Scientist: What surface does this minibinder cover on its target, the cyclin-dependent kinases regulatory subunit?

Colleague: A face made of strands and neighbouring loops, where tyrosines, histidines and aliphatic side chains lie beside acidic ones. All structures and binding outcomes here are computer predictions, with no assay behind them.

Scientist: The target sequence is MTHELAARIEYSEKYVDDTHEYRHVLLPKEMQRSLPDRLLAETEWRQLGVQQSRGWVHYAIHKPEPHILLFRRPLGTDPTTGRVNSSMEREAKEKYAQEMGQVRQ

The starting binder is QKKKEKEKEEKKLQRKLKRKLRFAYIFLDHVEERARGAKNSKAFKKNFKKAKKLLKDMKKSNDVEEMIKLLLQFKRKIAVILRLIRQSQ

Computed backbone of the complex, before any changes:
Amino acid sequence: MTHELAARIEYSEKYVDDTHEYRHVLLPKEMQRSLPDRLLAETEWRQLGVQQSRGWVHYAIHKPEPHILLFRRPLGTDPTTGRVNSSMEREAKEKYAQEMGQVRQ
Amino acid sequence: QKKKEKEKEEKKLQRKLKRKLRFAYIFLDHVEERARGAKNSKAFKKNFKKAKKLLKDMKKSNDVEEMIKLLLQFKRKIAVILRLIRQSQ
């Protein structure tokens, strides 16, 4: 893995819903041929040079552009451990609801 | 001089927002692929159409504050769409 290729990795901001947070990582197209046709384990995508906190799961492949890695993790995931406990999950869901402006839908 | 500095900072922020717009289109495309049968529901079609329009409006905008507002509205809509997909499965 060259430092030049890792420097070209692009990271989206996080998106959230009531269960998960999501992030997309755009790899340089040159890396696409190195990607297996399957979901990557954490060690595998870290070896590609992806640098992000813990708990992210490569959960889907975007078939038209497989060099785009789609990540998610449960709402309330501790970024240092990658784990969620019931207290953190409850707090995160309450924060999400507050930010969305608690309207009946 | 102050006016030029403000314009430089606004242009920089516009470029950052355009990058966020690119990722928003990627995510919208992904959720459409995952929708399967949920695409047939009236609620999905309504919310997806609105999400798509928010991004089109953001793309045409030159106003940073409007772009930020549109992106936030999109993020709310994408969360609704994701919930509709989960409920259909």

It meets the target through helices 1 and 3. Each mutant is compared with the parent sequence, the best design so far. What does Phe27Tyr do in helix 1?

Colleague: The predicted effect is strongly negative. Either ring lies against target Tyr15, Tyr22 and His24, though binder Ala79 loses target Asp17. Perhaps the added hydroxyl is costly to bury among those rings.

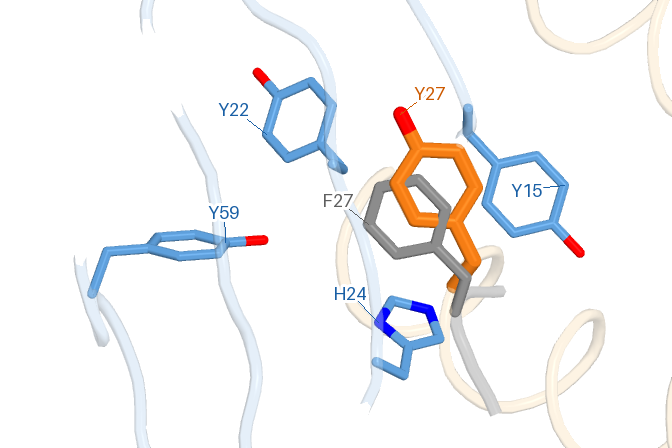
Phe27Tyr near target Tyr15, Tyr22, His24 and Tyr59, with the old side chain gray, the new one orange and target residues blue. Only one of the repeated predictions is pictured each time, with dashes for its possible hydrogen bonds; some don't hold up in repeat predictions, and the text doesn't count them.

Scientist: And Ile68Lys, in the binder's helix 3?

Colleague: It has a positive predicted effect and joins the parent sequence. Neither side chain holds a lasting contact with the target, so the interface offers no explanation. Lysine may suit an exposed position better.

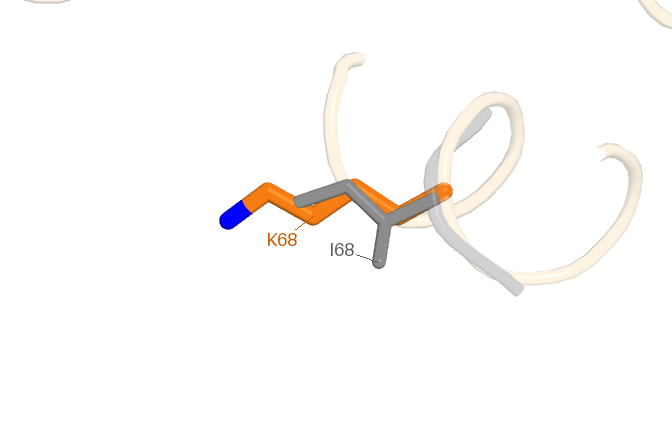
Ile68Lys, with no target residue near enough to draw.

Scientist: What about Arg83Lys, further along that helix?

Colleague: The predicted effect is neutral, so the parent sequence stays. Both side chains are positively charged, and both only graze target Asp18.

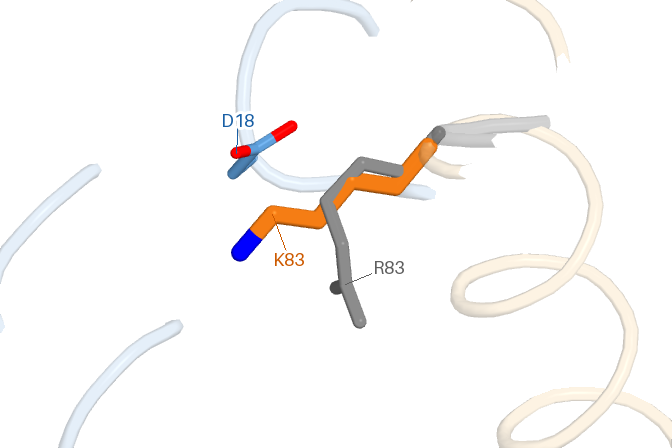
Arg83Lys beside target Asp18.

Scientist: How does Lys20Phe + Arg76Leu fare?

Colleague: The predicted effect is negative, and large. In the parent sequence, Lys20 in helix 1 forms a salt bridge with target Glu13, and Arg76 in helix 3 rests on target Met100. The mutant cannot be placed reliably on the target. Removing positive charges facing an acidic surface could matter, but neither mutation can be singled out.

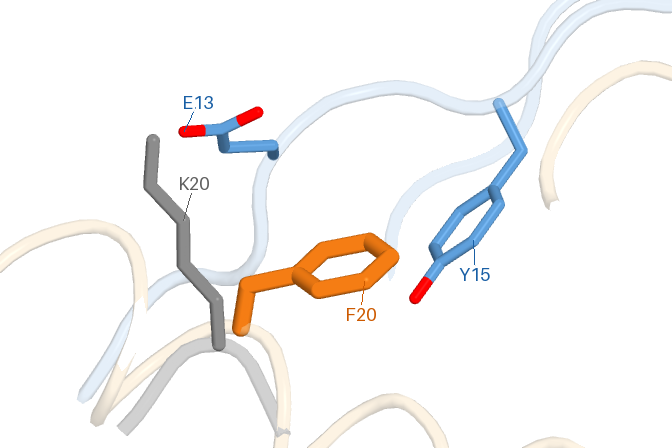
Lys20Phe near target Glu13 and Tyr15.

Scientist: What happens with Arg22Leu + Arg76Phe?

Colleague: This pair has a negative predicted effect. Phe76 spreads across target Glu99, Met100 and Val103, but Leu22 in helix 1 gives up the arginine's salt bridge to target Glu10. Binder Arg34 also leaves target Tyr59, and binder Arg86 loses its hydrogen bond to target Thr19. The extra packing apparently fails to repay those losses.

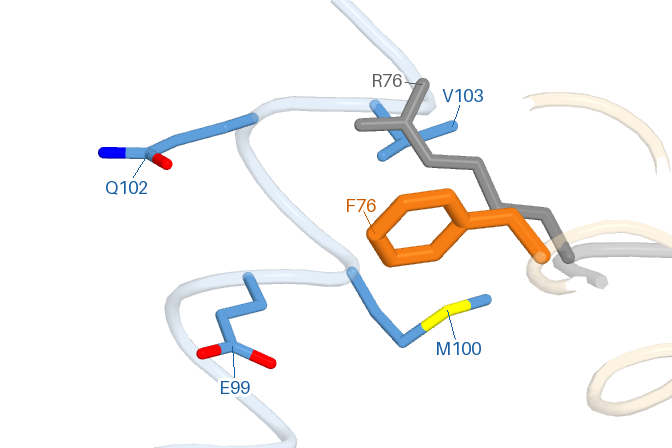
Arg76Phe with target Glu99, Met100, Gln102 and Val103.

Scientist: Does Phe27Tyr behave differently now that the binder carries Lys68?

Colleague: Its predicted effect is again strongly negative. The tyrosine keeps target Tyr15 and His24 but loses Tyr22, while binder Arg34 and Arg76 slip off target Tyr59 and Met100. This again suggests the site has little room for a hydroxyl.

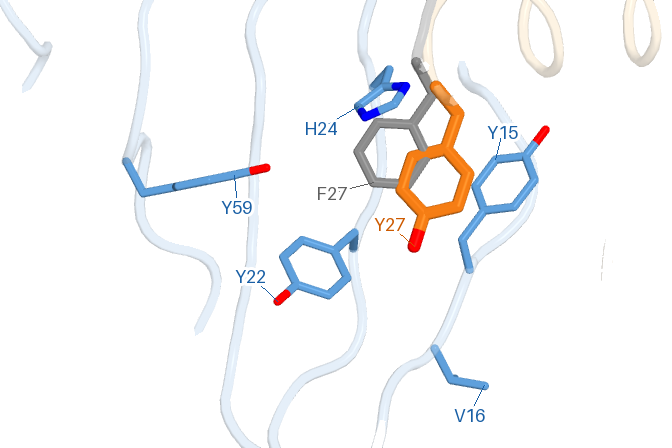
Phe27Tyr among target Tyr15, Val16, Tyr22, His24 and Tyr59.

Scientist: And Glu33Tyr, late in helix 1?

Colleague: It comes out neutral in the prediction and is not kept. A hydrogen bond to target His62 gives way to packing against target Lys63. Binder His30 gains contact with His62 but loses its hydrogen bond to target Tyr59, so the exchanges may cancel.

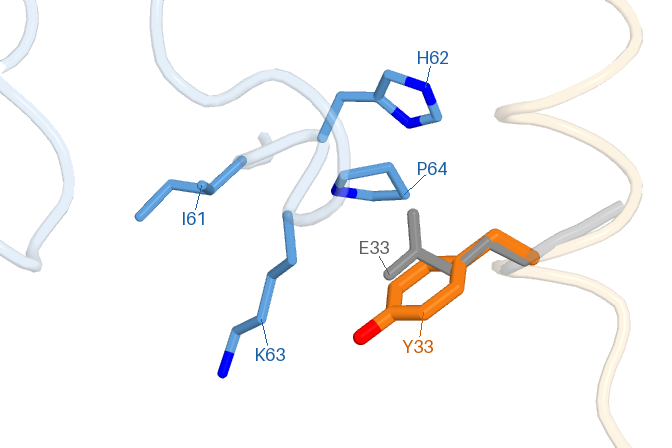
Glu33Tyr beside target Ile61, His62, Lys63 and Pro64.

Scientist: What comes of Phe23Trp + Arg34Lys, both in helix 1?

Colleague: There is little predicted change, and the parent sequence stands. Trp23 covers target Glu10, Tyr11, Ser12, His24 and Leu26, as phenylalanine does, and adds Val25. Lys34 escapes the arginine's like-charge encounter with target Arg72 but lets go of Tyr59. Binder His30 and Arg86 lose hydrogen bonds too, so gains may be masking losses.

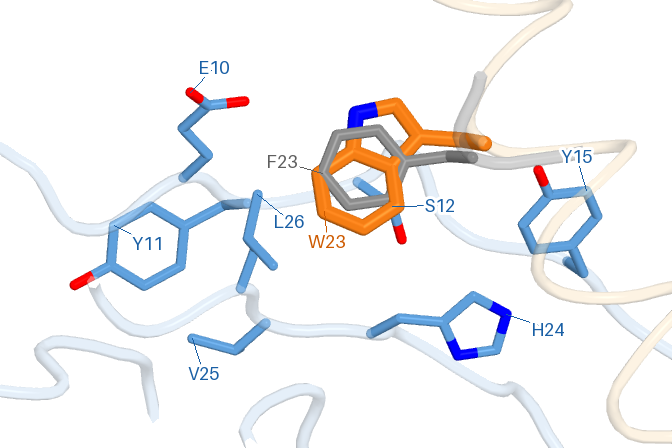
Phe23Trp over target Glu10, Tyr11, Ser12, His24, Val25 and Leu26.

Scientist: Does Asp29Glu, in the same helix, matter?

Colleague: Its predicted effect is neutral, and it is left behind. Aspartate just brushes target His62, whereas the longer glutamate packs against it and forms a hydrogen bond. Such a bond may earn little if water can supply the same thing.

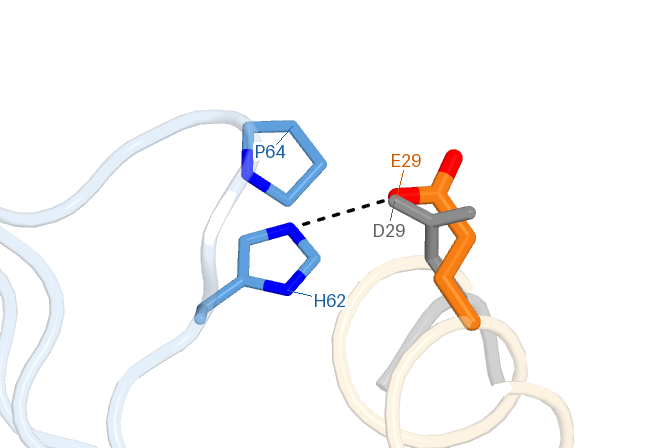
Asp29Glu near target His62 and Pro64.

Scientist: How about Phe27Leu + Ala79Leu?

Colleague: Together their predicted effect is negative. Leu27 keeps only target Tyr15, losing Tyr22 and His24. In helix 3, Leu79 trades the alanine's contact with target Asp17 for Val16, Tyr96, Glu99 and Met100. Binder Ala24 also loses a backbone hydrogen bond to Tyr15. Leucine may underfill the aromatic site, or the bulk at 79 may shift the binder.

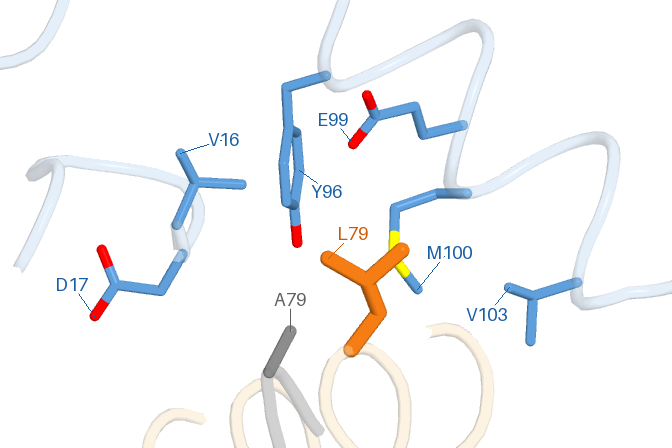
Ala79Leu with target Val16, Asp17, Tyr96, Glu99, Met100 and Val103.

Scientist: What does Phe23Asn do?

Colleague: Here the predicted effect is positive, and Asn23 enters the parent sequence. It gives up the ring's packing on target Glu10, Tyr11 and Leu26, stays against Ser12 and His24, and hydrogen bonds to Glu10 and His24. Binder Arg19 now reaches Glu10, and binder Ile26 reaches His24, although Phe27 loses it. This partly polar patch seems to accept rings but prefer a compact, well-placed amide.

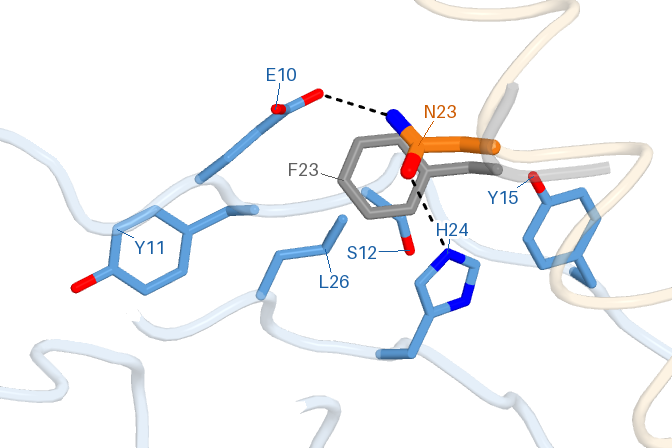
Phe23Asn with target Glu10, Tyr11, Ser12, His24 and Leu26.

Scientist: And Asn23Gln, which lengthens that side chain by one carbon?

Colleague: The prediction shows a large negative effect. Glutamine still hydrogen bonds to target Glu10 and His24, but no longer packs against His24. Binder Ala24 loses its backbone bond to target Tyr15, and binder His30 its packing on Tyr59, despite new contacts elsewhere. Making the same bonds with a longer side chain may push the helix out of position.

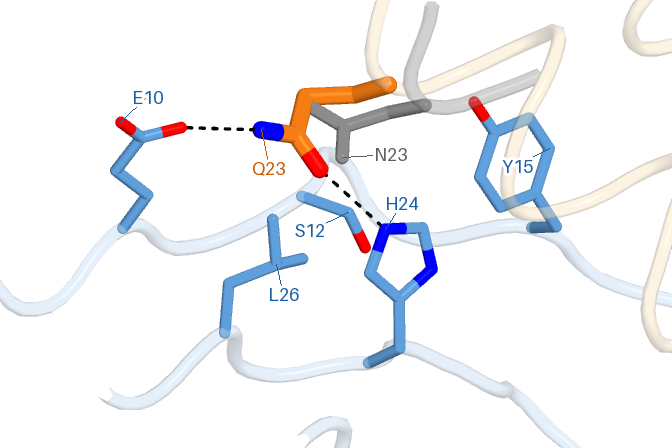
Asn23Gln near target Glu10, Ser12, Tyr15, His24 and Leu26.

Scientist: What about Ile26Leu, a helical turn further on?

Colleague: Its predicted effect is strongly negative. The binder's isoleucine touches target His24 and Ile68; leucine keeps Ile68 but exchanges His24 for the target's Leu26. Helix 3 even gains contacts, so the size of the drop is hard to explain. Isoleucine's branch near the backbone may fit this spot better.

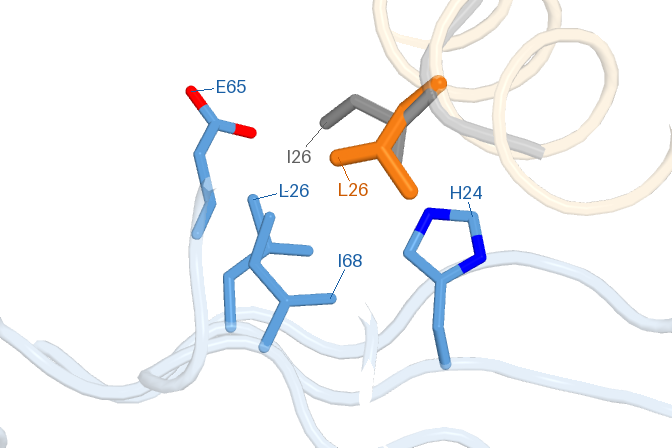
Ile26Leu beside target His24, Leu26, Glu65 and Ile68.

Scientist: What does Arg83Lys do with Asn23 in the binder?

Colleague: The predicted effect remains neutral, and arginine stays. Either residue makes only glancing contact with target Asp18.

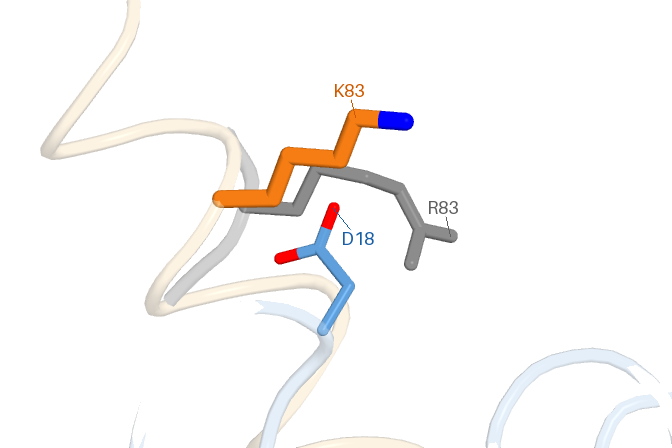
Arg83Lys next to target Asp18.

Scientist: And Arg22Asp + Leu82Ala?

Colleague: That pair is strongly negative in its predicted effect. Asp22 loses the salt bridge to target Glu10 and brings a like charge, although binder Arg19 now pairs with Glu10. In helix 3, Ala82 keeps target Asp17 but cannot reach Tyr22 as leucine does. Charge reversal, lost packing or both could be responsible.

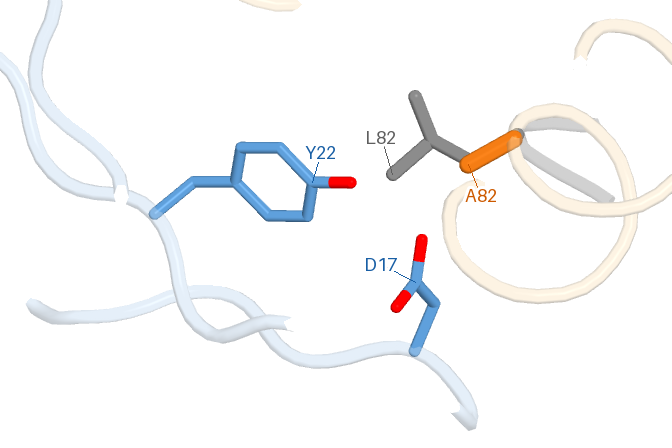
Leu82Ala with target Asp17 and Tyr22.

Scientist: How does Arg19Lys + His30Ile fare, in helix 1?

Colleague: The predicted effect is positive, and both mutations pass into the parent sequence. Lys19 drops the arginine's contact with target Glu10. Ile30 gives up histidine's packing and hydrogen bond with target Tyr59, keeps Leu70, and adds His24 and His62. Binder Phe27 regains His24, and binder Glu33 swaps its hydrogen bond to His62 for packing on His62 and Pro64, though some neighbouring contacts fade. A nonpolar side chain may sit better beside Leu70, but the credit belongs to the pair.

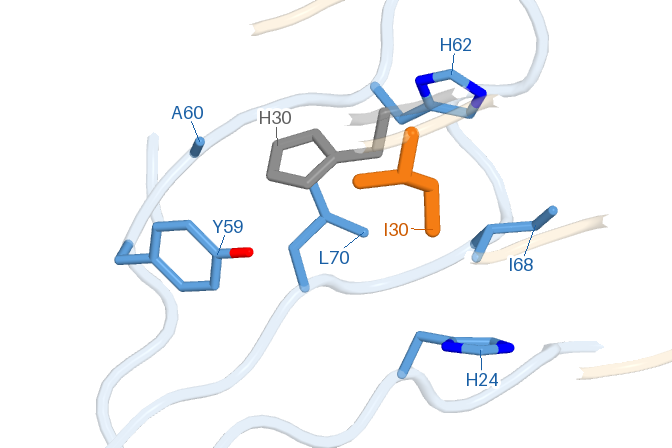
His30Ile among target His24, Tyr59, Ala60, His62, Ile68 and Leu70.

Scientist: What happens with Lys20Gln?

Colleague: Neutral is the prediction, so lysine stays. Glutamine still lies against target Glu13 and replaces the salt bridge with a hydrogen bond. A polar partner seems sufficient here, perhaps because binder Lys75 also pairs with Glu13.

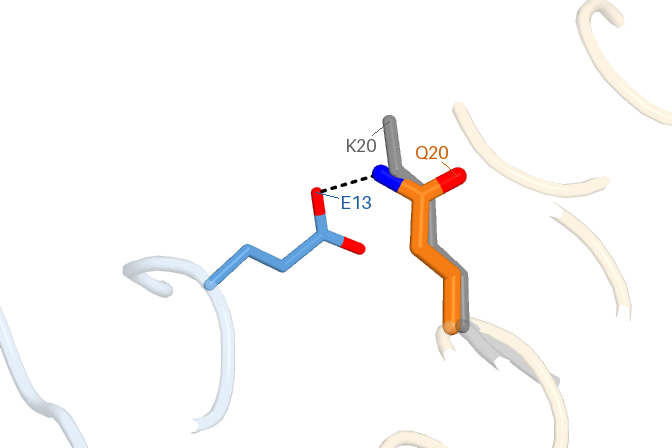
Lys20Gln beside target Glu13.

Scientist: And Arg83Lys in this parent sequence?

Colleague: Once more the predicted effect is neutral, and it is not adopted. Neither side chain does more than skim target Asp18.

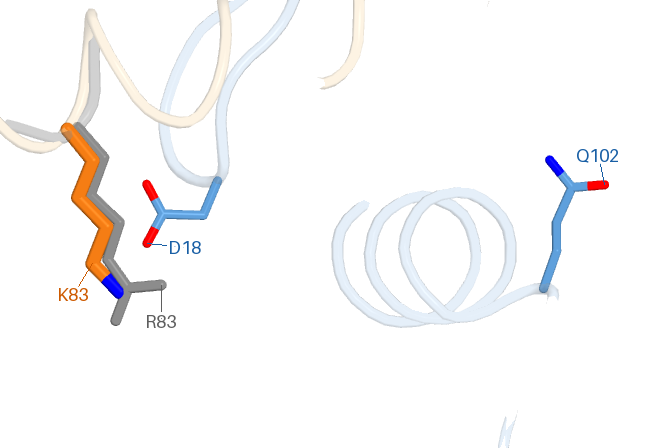
Arg83Lys near target Asp18 and Gln102.

Scientist: Which design comes out best overall?

Colleague: The one carrying Arg19Lys + Phe23Asn + His30Ile + Ile68Lys. Its predicted binding is far better than the starting binder's, and its interface is modelled with confidence.

Its sequence is QKKKEKEKEEKKLQRKLKKKLRNAYIFLDIVEERARGAKNSKAFKKNFKKAKKLLKDMKKSNDVEEMKKLLLQFKRKIAVILRLIRQSQ

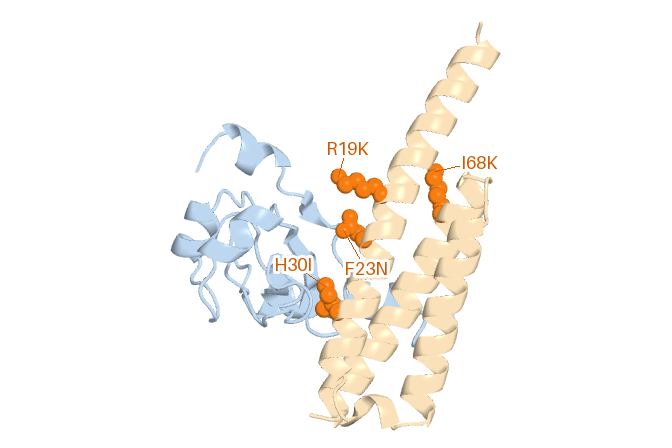
The whole final complex, with the target pale blue, the binder pale orange and side chains that differ from the start as orange spheres.

Scientist: So what does this target want from a binder?

Colleague: The predictions favor a closely fitted helix 1. They want phenylalanine at binder position 27, against target Tyr15, Tyr22 and His24, and isoleucine at 26, against His24. At 23 they prefer asparagine, which in the final design hydrogen bonds to His24 and, through a backbone contact, to Tyr15. Isoleucine at 30 suits target His24, His62 and Leu70, though it is seen only together with Lys19.

Around that centre, the favored design answers the target's acids with positive charges: binder Arg22 meets Glu10, Lys20 and Lys75 meet Glu13, and Arg86 meets Asp17 and Asp18. Glutamine also serves at 20. In helix 3, Arg76 rests on target Met100, small Ala79 on Asp17 and Tyr96, and Leu82 on Asp17 and Tyr22. Away from the interface, lysine is preferred to isoleucine at binder position 68, while 29, 33 and 83 tolerate the replacements tried.

The clearest things to avoid are tyrosine at 27, glutamine at 23 and leucine at 26, all small chemical changes with large predicted costs. Paired mutations also caution against stripping the arginines from 22 and 76, shrinking 27 or 82, or enlarging 79. On this surface, the predictions favor exact side-chain fit over simply adding contacts.